Biochemist: The starting design is a 63-residue minibinder, and its target is a catechol 2,3-dioxygenase-like lactoylglutathione lyase family enzyme from Pseudomonadota.

Target: MRITGIDHVVLLVTDIDRMIDFYTVVLGCQVEHSQDDIGLVHLRAGTSLIDLVDRAGTLGARSPDDAGPGRNLDHICLRVEAFDPDAVRAELAVHGIECDPSAQRFGSTGQGHSLYLWDVEGNGIELRA

Starting binder: QKRKAKYLLIATVEGQTLEFPIYSKRSAEDYFTRLYHANKDKMSPEERRAIEEQAKKYGISLD

Here is the predicted structure of the unmutated complex.
């Protein structure tokens, strides 16, 4: 077996409309497909999807509220075309999102600058080239 | 059934048009206000008026 990439990640969300708006307006994702009857929205993030699942929907209700070791996904990292850390920080600040200055971090393309932020439900997001 | 955006933010700044479908009122209140004030000095009077009229139609204050 040879894995070639991450096809998608799934976020269980409390306010799916507000989360759609964050990922589309702030991060430039697009709604590619939705299955509103089960509370599922597919956001396009380059070659992958970010799926949003409404915790109150039929699909989200299949996930136990209190099962498991708690949160063990700290953040996701998204790659940004022509990544300019200072320009991206300024753009995030326009949307009321403050993040620390970029720092050198290891990722799939080696060492490079990245920024950390949180979405409107407190999920960690890293941005890099 | 397909989820439908309740708001459409259309902003033209220095001749470039951005369009954002927006699904929640809270997001619309935040993003209309932030994008307007961040770009207002780069907009013509007509460009400013267009976004101000959009906000008014949705009952959103830009103050």
């Amino acid at each position: 077996m040879r894995i070639t990439g991450i096809d998608h990640v799934v976020l269980l969300v409390t306010d799916i409309d507000r989360m759609i708006d964050f990922y589309t307006v702030v991060l430039g994702c697009q709604v590619e497909h939705s299955q509103d009857d089960i509370g599922l929205v597919h956001l396009r993030a380059g070659t992958s999807l970010i799926d949003l699942v409404d915790r109150a929907g039929t699909l989200g209700a299949r996930s136990p509220d209190d099962a498991g070791p708690g949160r063990n996904l700290d953040h996701i990292c998204l790659r940004v075309e022509a990544f300019d850390p200072d320009a991206v920080r300024a753009e995030l600040a326009v949307h009321g999102i403050e993040c620390d200055p970029s720092a050198q971090r290891f990722g799939s393309t080696g060492q490079g600058h990245s920024l950390y932020l949180w979405d409107v439900e407190g999920n960690g997001i890293e941005l890099r080239a | 059934q397909k989820r439908k955006a309740k708001y459409l933010l259309i902003a033209t700044v220095e001749g470039q048009t951005l369009e954002f479908p927006i699904y929640s009122k809270r997001s619309a209140e935040d993003y209309f206000t932030r994008l307007y004030h961040a770009n207002k000095d780069k907009m013509s009077p007509e460009e400013r008026r267009a976004i101000e009229e959009q906000a008014k139609k949705y009952g959103i204050s830009l103050d």

How does it sit?

Structural biologist: The structures and outcomes here are all computed, with designs judged at the predicted interface, and none is measured. The binder lies against a target helix bearing D17, R18, D21 and V25. Binder Y23, S24 and S27 hydrogen-bond to target D21, while binder F20 and Y31 cover target V25. On one flank, binder R3 forms salt bridges with target D17 and D36. On the other, the binder's first helix meets target V94 and H95. This is our first template, the running best on which each trial is made.

Biochemist: Binder R34, in that first helix, hydrogen-bonds to the backbone of target H95 and rests against H95 and G96. What happens to binding with R34L?

Structural biologist: It is predicted to stay level, so the template stands. Leucine loses the hydrogen bond but still touches both residues, suggesting that arginine's bond adds little overall.

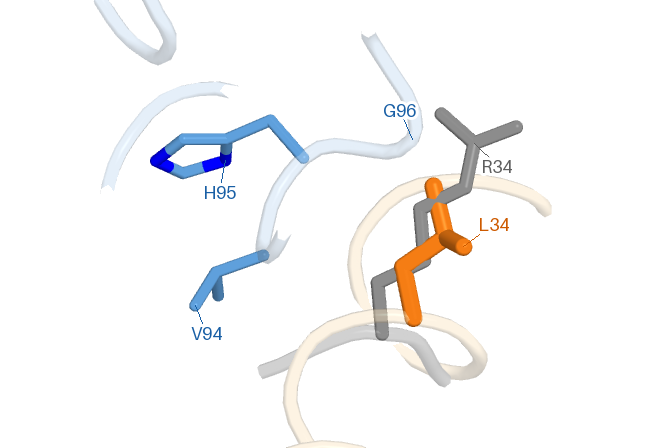
R34L beside target V94, H95 and G96, with the old side chain gray, the new one orange and target residues blue. In every panel, a dashed line is a polar contact in that particular model; the discussion ignores those that don't recur across predictions.

Biochemist: In the binder's second strand, P21 grazes target D21 and T24, and I22 leans on D21. Would P21S/I22V bind less well than the template?

Structural biologist: Yes, less well in the prediction. No reliable pose emerges, so contacts cannot explain the loss, and neither substitution can be blamed alone.

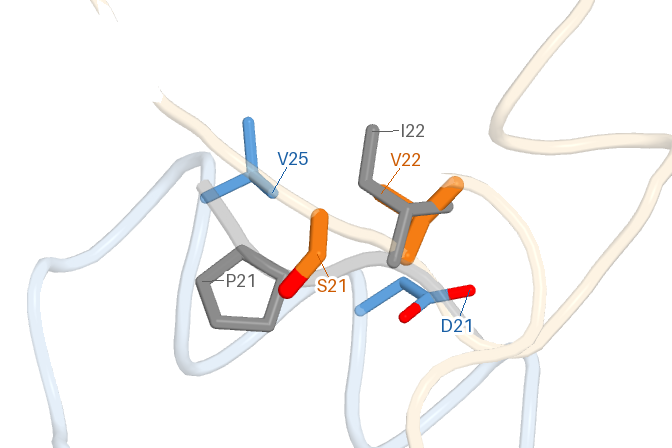
P21S/I22V with target D21 and V25.

Biochemist: Binder R3, in a loop, pairs with target D17 and D36 and makes a backbone hydrogen bond to D36. How would R3P change engagement?

Structural biologist: It greatly weakens predicted engagement. The binder's placement becomes uncertain, but proline has neither a positive charge nor a backbone NH, and it restricts the loop. Any of these could matter.

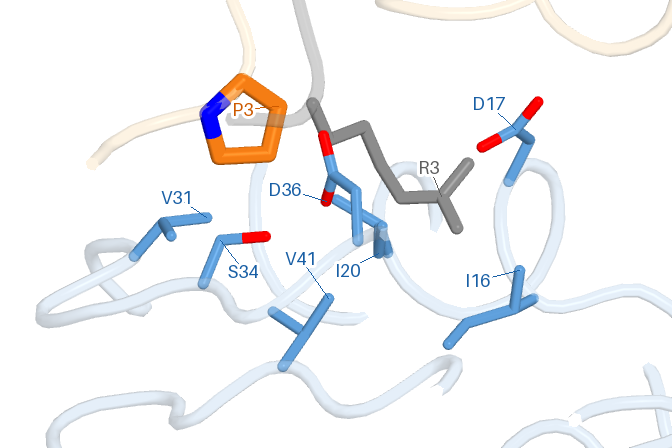
R3P with target residues including D17, S34 and D36.

Biochemist: Binder K2 skims target S34 and D36, while binder R34 meets target H95 and G96. Is K2H/R34N expected to keep, gain or lose binding?

Structural biologist: It is expected to gain, and becomes the template. H2 brushes target H33 and S34, and N34 keeps the bond to the H95 backbone without touching G96. Binder R3 loses its backbone bond to target D36. This trial alone cannot divide the credit.

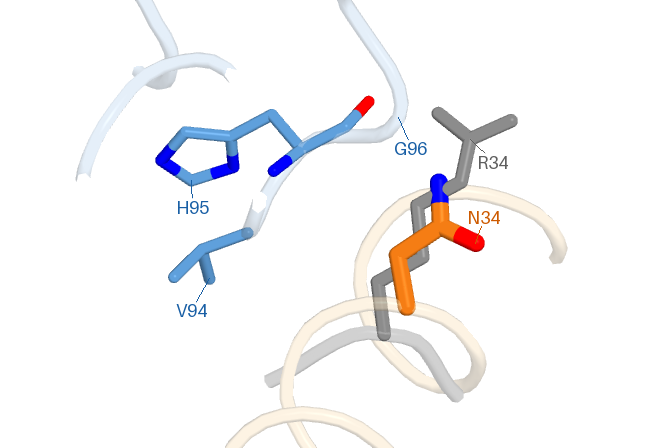
R34N with target V94, H95 and G96.

Biochemist: Binder D30, in the first helix, has no consistent target contact. Characterise the outcome of D30E.

Structural biologist: Predicted binding is about unchanged, and D30 stays. The longer acid just reaches target R18, and binder Y31 gains contact with target H95, apparently too little to matter.

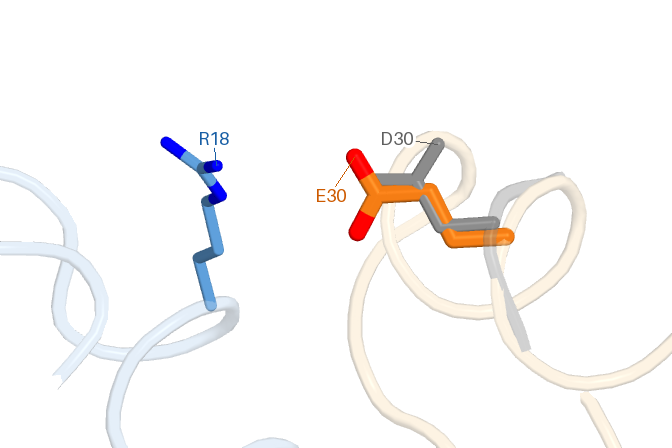
D30E with target R18.

Biochemist: Binder Q1 bonds backbone to backbone with target D36, and binder R3 bridges target D17 and D36. What's the verdict on Q1Y/R3N?

Structural biologist: Unfavourable, with weaker predicted binding. Y1 hydrogen-bonds to target D17, makes backbone bonds to S34 and D36, and lies against I20, D36 and V41. N3 has no lasting contact. Tyrosine's additions plausibly fail to repay the lost salt bridges, though the two effects are not separated.

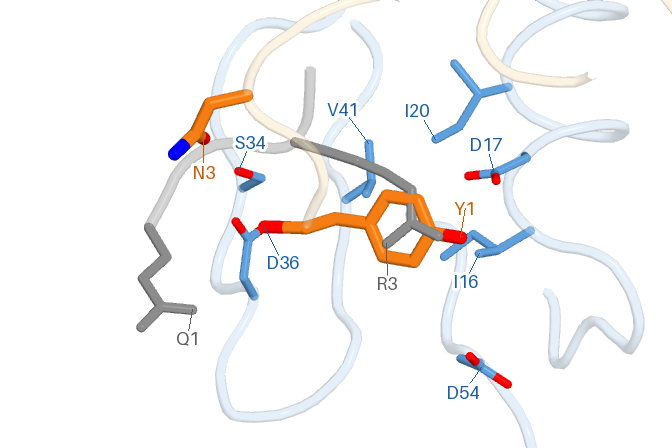
Q1Y/R3N, with the old binder laid onto the new pose, near target D17, I20, S34, D36 and V41.

Biochemist: Binder Y31 reaches from the first helix across target D21, V25 and V26. What happens with Y31L?

Structural biologist: Binding is predicted to deteriorate. Leucine retains only V25, and binder N34 stops packing against target H95, although binder K6 gains a salt bridge to target D17. The broad ring probably covers a surface that leucine cannot span.

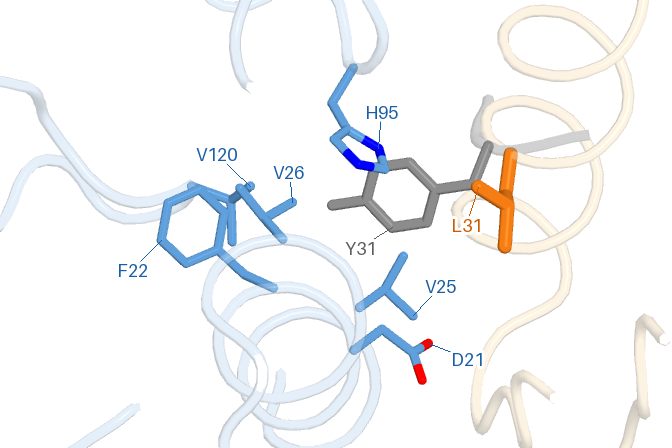
Y31L with target residues including D21, V25, V26 and H95.

Biochemist: Binder I22 now rests on target D21 and V25, and binder N34 bonds to the backbone of target H95. Would I22V/N34E bind less well?

Structural biologist: Yes, far less well, by prediction. V22 loses V25, and E34 bonds to H95 but no longer to its backbone. Binder F20 and A38 lose their hold on target V25 and V94 respectively, while binder K6 pairs with target D17. Reduced hydrophobic packing may explain the drop, but it cannot be assigned to either substitution.

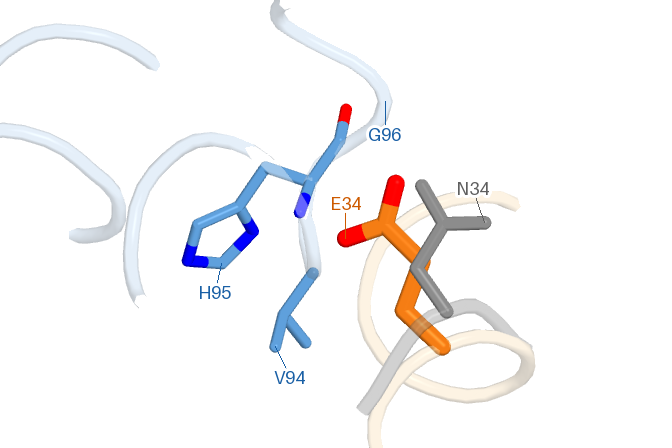
N34E with target V94, H95 and G96.

Biochemist: Binder N34 both touches target H95 and bonds to its backbone. How would the reversal N34R change engagement?

Structural biologist: It weakens modelled engagement, which isolates asparagine as helpful. Arginine makes the same bond and adds target G96, so the contacts do not explain the loss. Since leucine fares like arginine, a compact polar side chain may simply fit better.

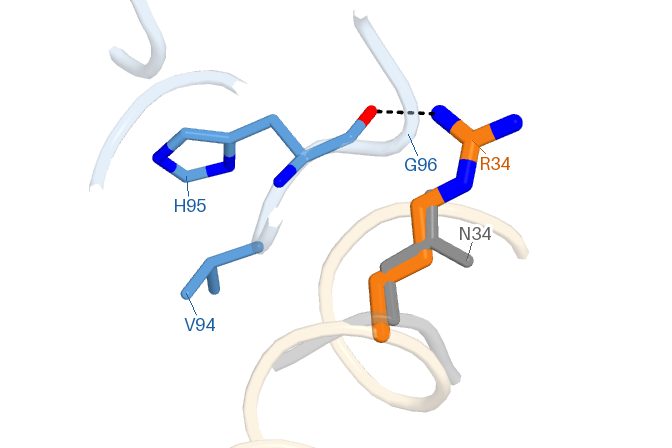
N34R with target V94, H95 and G96.

Biochemist: Binder R3 holds target D17 and D36, with a backbone bond to target S34. Should R3I keep, gain or lose binding?

Structural biologist: It is expected to lose a great deal. Isoleucine sits against D36 and makes a backbone bond to it, but both salt bridges vanish. Packing seems a poor replacement for charge between these acids.

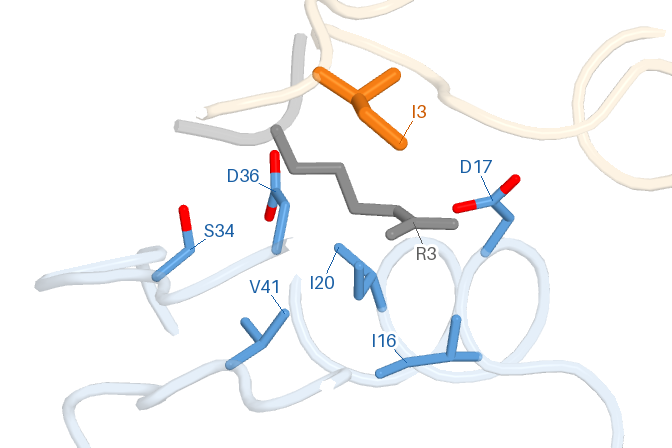
R3I with target residues including D17, S34 and D36.

Biochemist: Binder I22 contacts target D21 and V25. Its loop neighbour Y23 covers target D17, I20 and D21, with a backbone bond to D21. Characterise the outcome of I22A/Y23D.

Structural biologist: Severely impaired binding is predicted, with no dependable pose. Both substitutions remove hydrophobic bulk, and aspartate brings negative charge toward an acidic surface, so either could be responsible.

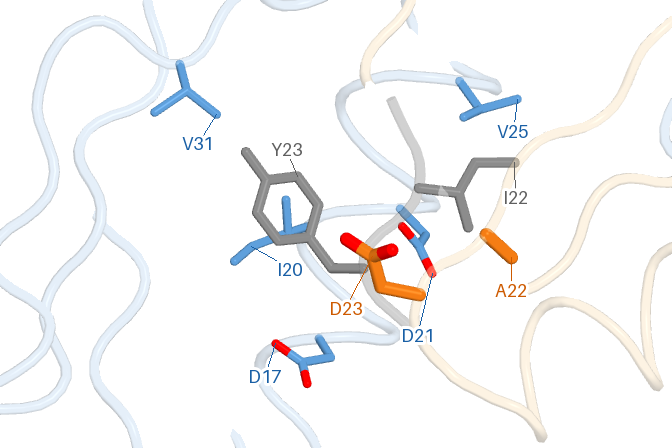
I22A/Y23D with target D17, I20, D21, V25 and V31.

Biochemist: Binder F20, in the second strand, lies against target V25. What's the verdict on F20H?

Structural biologist: Neutral, with predicted binding much the same, so F20 remains. Histidine also rests on V25, suggesting that a smaller, more polar ring suffices.

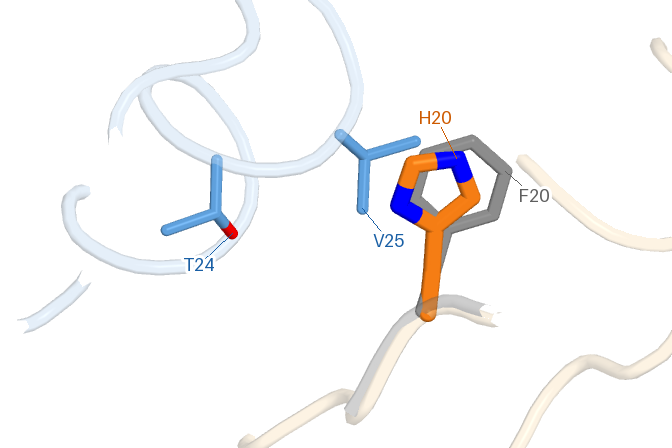
F20H with target T24 and V25.

Biochemist: Binder H2, in the opening loop, only brushes target H33 and S34. What happens with the reversal H2K?

Structural biologist: Binding is predicted to stay level, and the template keeps H2. Lysine grazes target D36, and binder R3 regains its backbone bond there. Together with N34R, this points to asparagine as the source of the earlier gain.

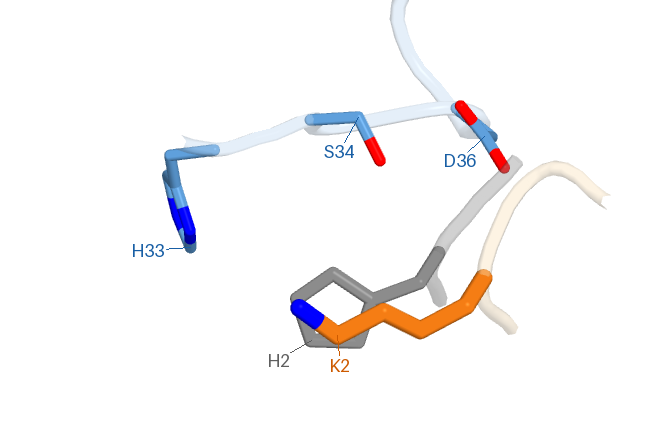
H2K with target H33, S34 and D36.

Biochemist: Binder L35, in the first helix, makes glancing contact with target V94. Would L35M bind less well?

Structural biologist: No, about as well in the prediction, and it is not carried forward. Methionine only skims target V94 and H95, so it probably buries little extra surface.

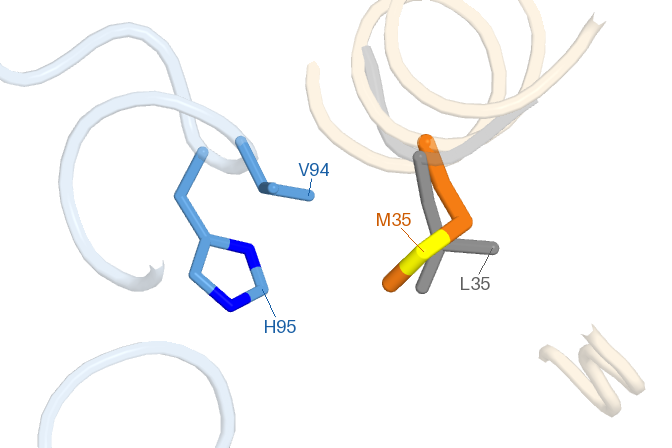
L35M with target V94 and H95.

Biochemist: Binder R3 lies along target D36, pairing with it and D17. How would R3W change engagement?

Structural biologist: It sharply weakens predicted engagement and leaves no trustworthy pose. Tryptophan is large but uncharged, which fits the inference that this site needs arginine's charge more than its bulk.

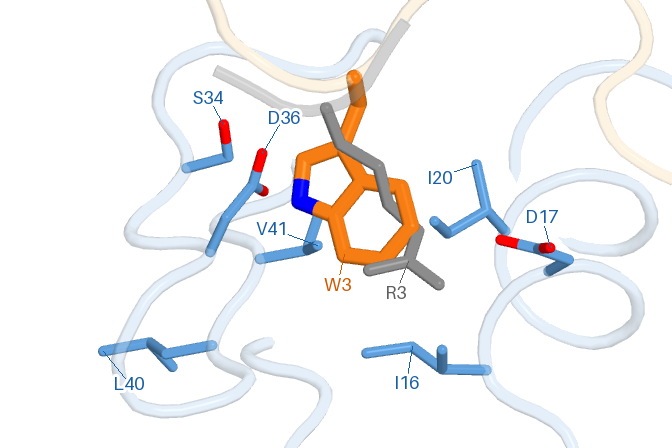
R3W with target residues including D17, D36, L40 and V41.

Biochemist: Binder R26, early in the first helix, presses against target R18, putting positive charges close together. Is R26E expected to keep, gain or lose binding?

Structural biologist: It is expected to gain, and becomes the template. E26 stays against R18 and forms a salt bridge with it. Replacing repulsion with attraction probably outweighs the new closeness to another acid, target D15.

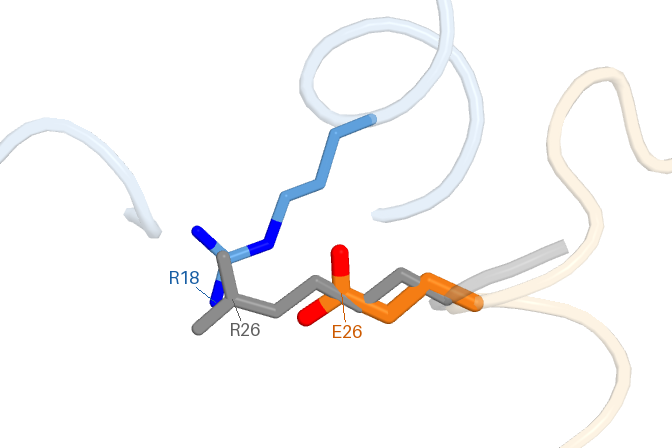
R26E with target R18.

Biochemist: In this template, binder L35 rests against target H95. Characterise the outcome of L35I.

Structural biologist: Improved binding is predicted, making this the template. Isoleucine also rests on H95. Its branching may fit better, but the contacts offer no clear explanation. Binder E26 actually loses its packing and salt bridge with target R18, so its benefit may lie mainly in removing repulsion.

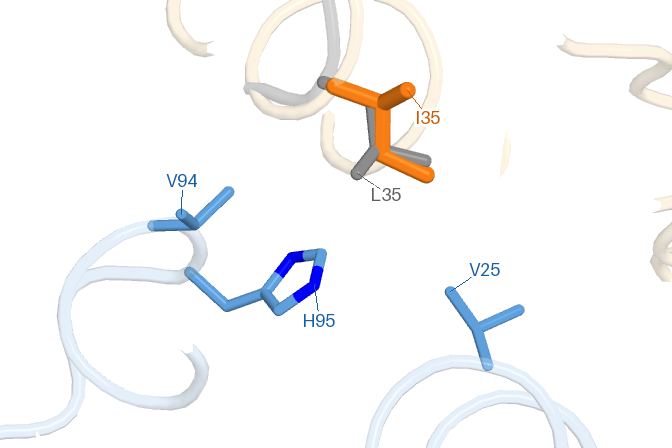
L35I with target V25, V94 and H95.

Biochemist: Which design is best overall?

Structural biologist: The one carrying K2H/R26E/R34N/L35I. It is predicted to bind far better than the start, with a confidently modelled interface.

Final binder: QHRKAKYLLIATVEGQTLEFPIYSKESAEDYFTNIYHANKDKMSPEERRAIEEQAKKYGISLD

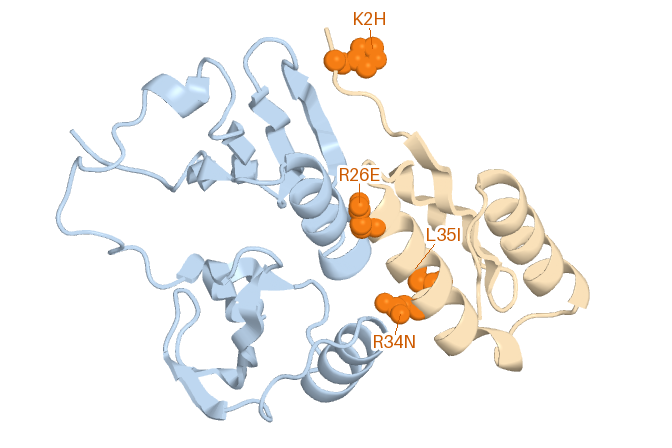
The whole final complex, with the target pale blue, the binder pale orange and side chains that differ from the start as orange spheres.

Biochemist: What does this target want from a binder?

Structural biologist: The predictions favour charges matched to each local patch. Binder position 3 wants arginine between target D17 and D36: proline, isoleucine and tryptophan each cost heavily, and asparagine also loses when combined with Q1Y. Position 26 faces target R18 and does better with glutamate than arginine.

In the centre, they favour the broad ring of binder Y31 over target D21, V25 and V26. The best design also keeps binder I22 against target V25, and the hydrogen bonds from binder Y23, S24 and S27 to target D21. The evidence there is less direct, since I22 and Y23 change only in paired substitutions and those serines are untested.

Beside target V94 and H95, they favour compact, polar asparagine at binder position 34, which ends up packed against both, and isoleucine at 35. Binder positions 2, 20 and 30 tolerate the alternatives tried. For predicted binding, avoid removing the charge at 3, placing a positive charge beside target R18, or trimming the central hydrophobic contacts.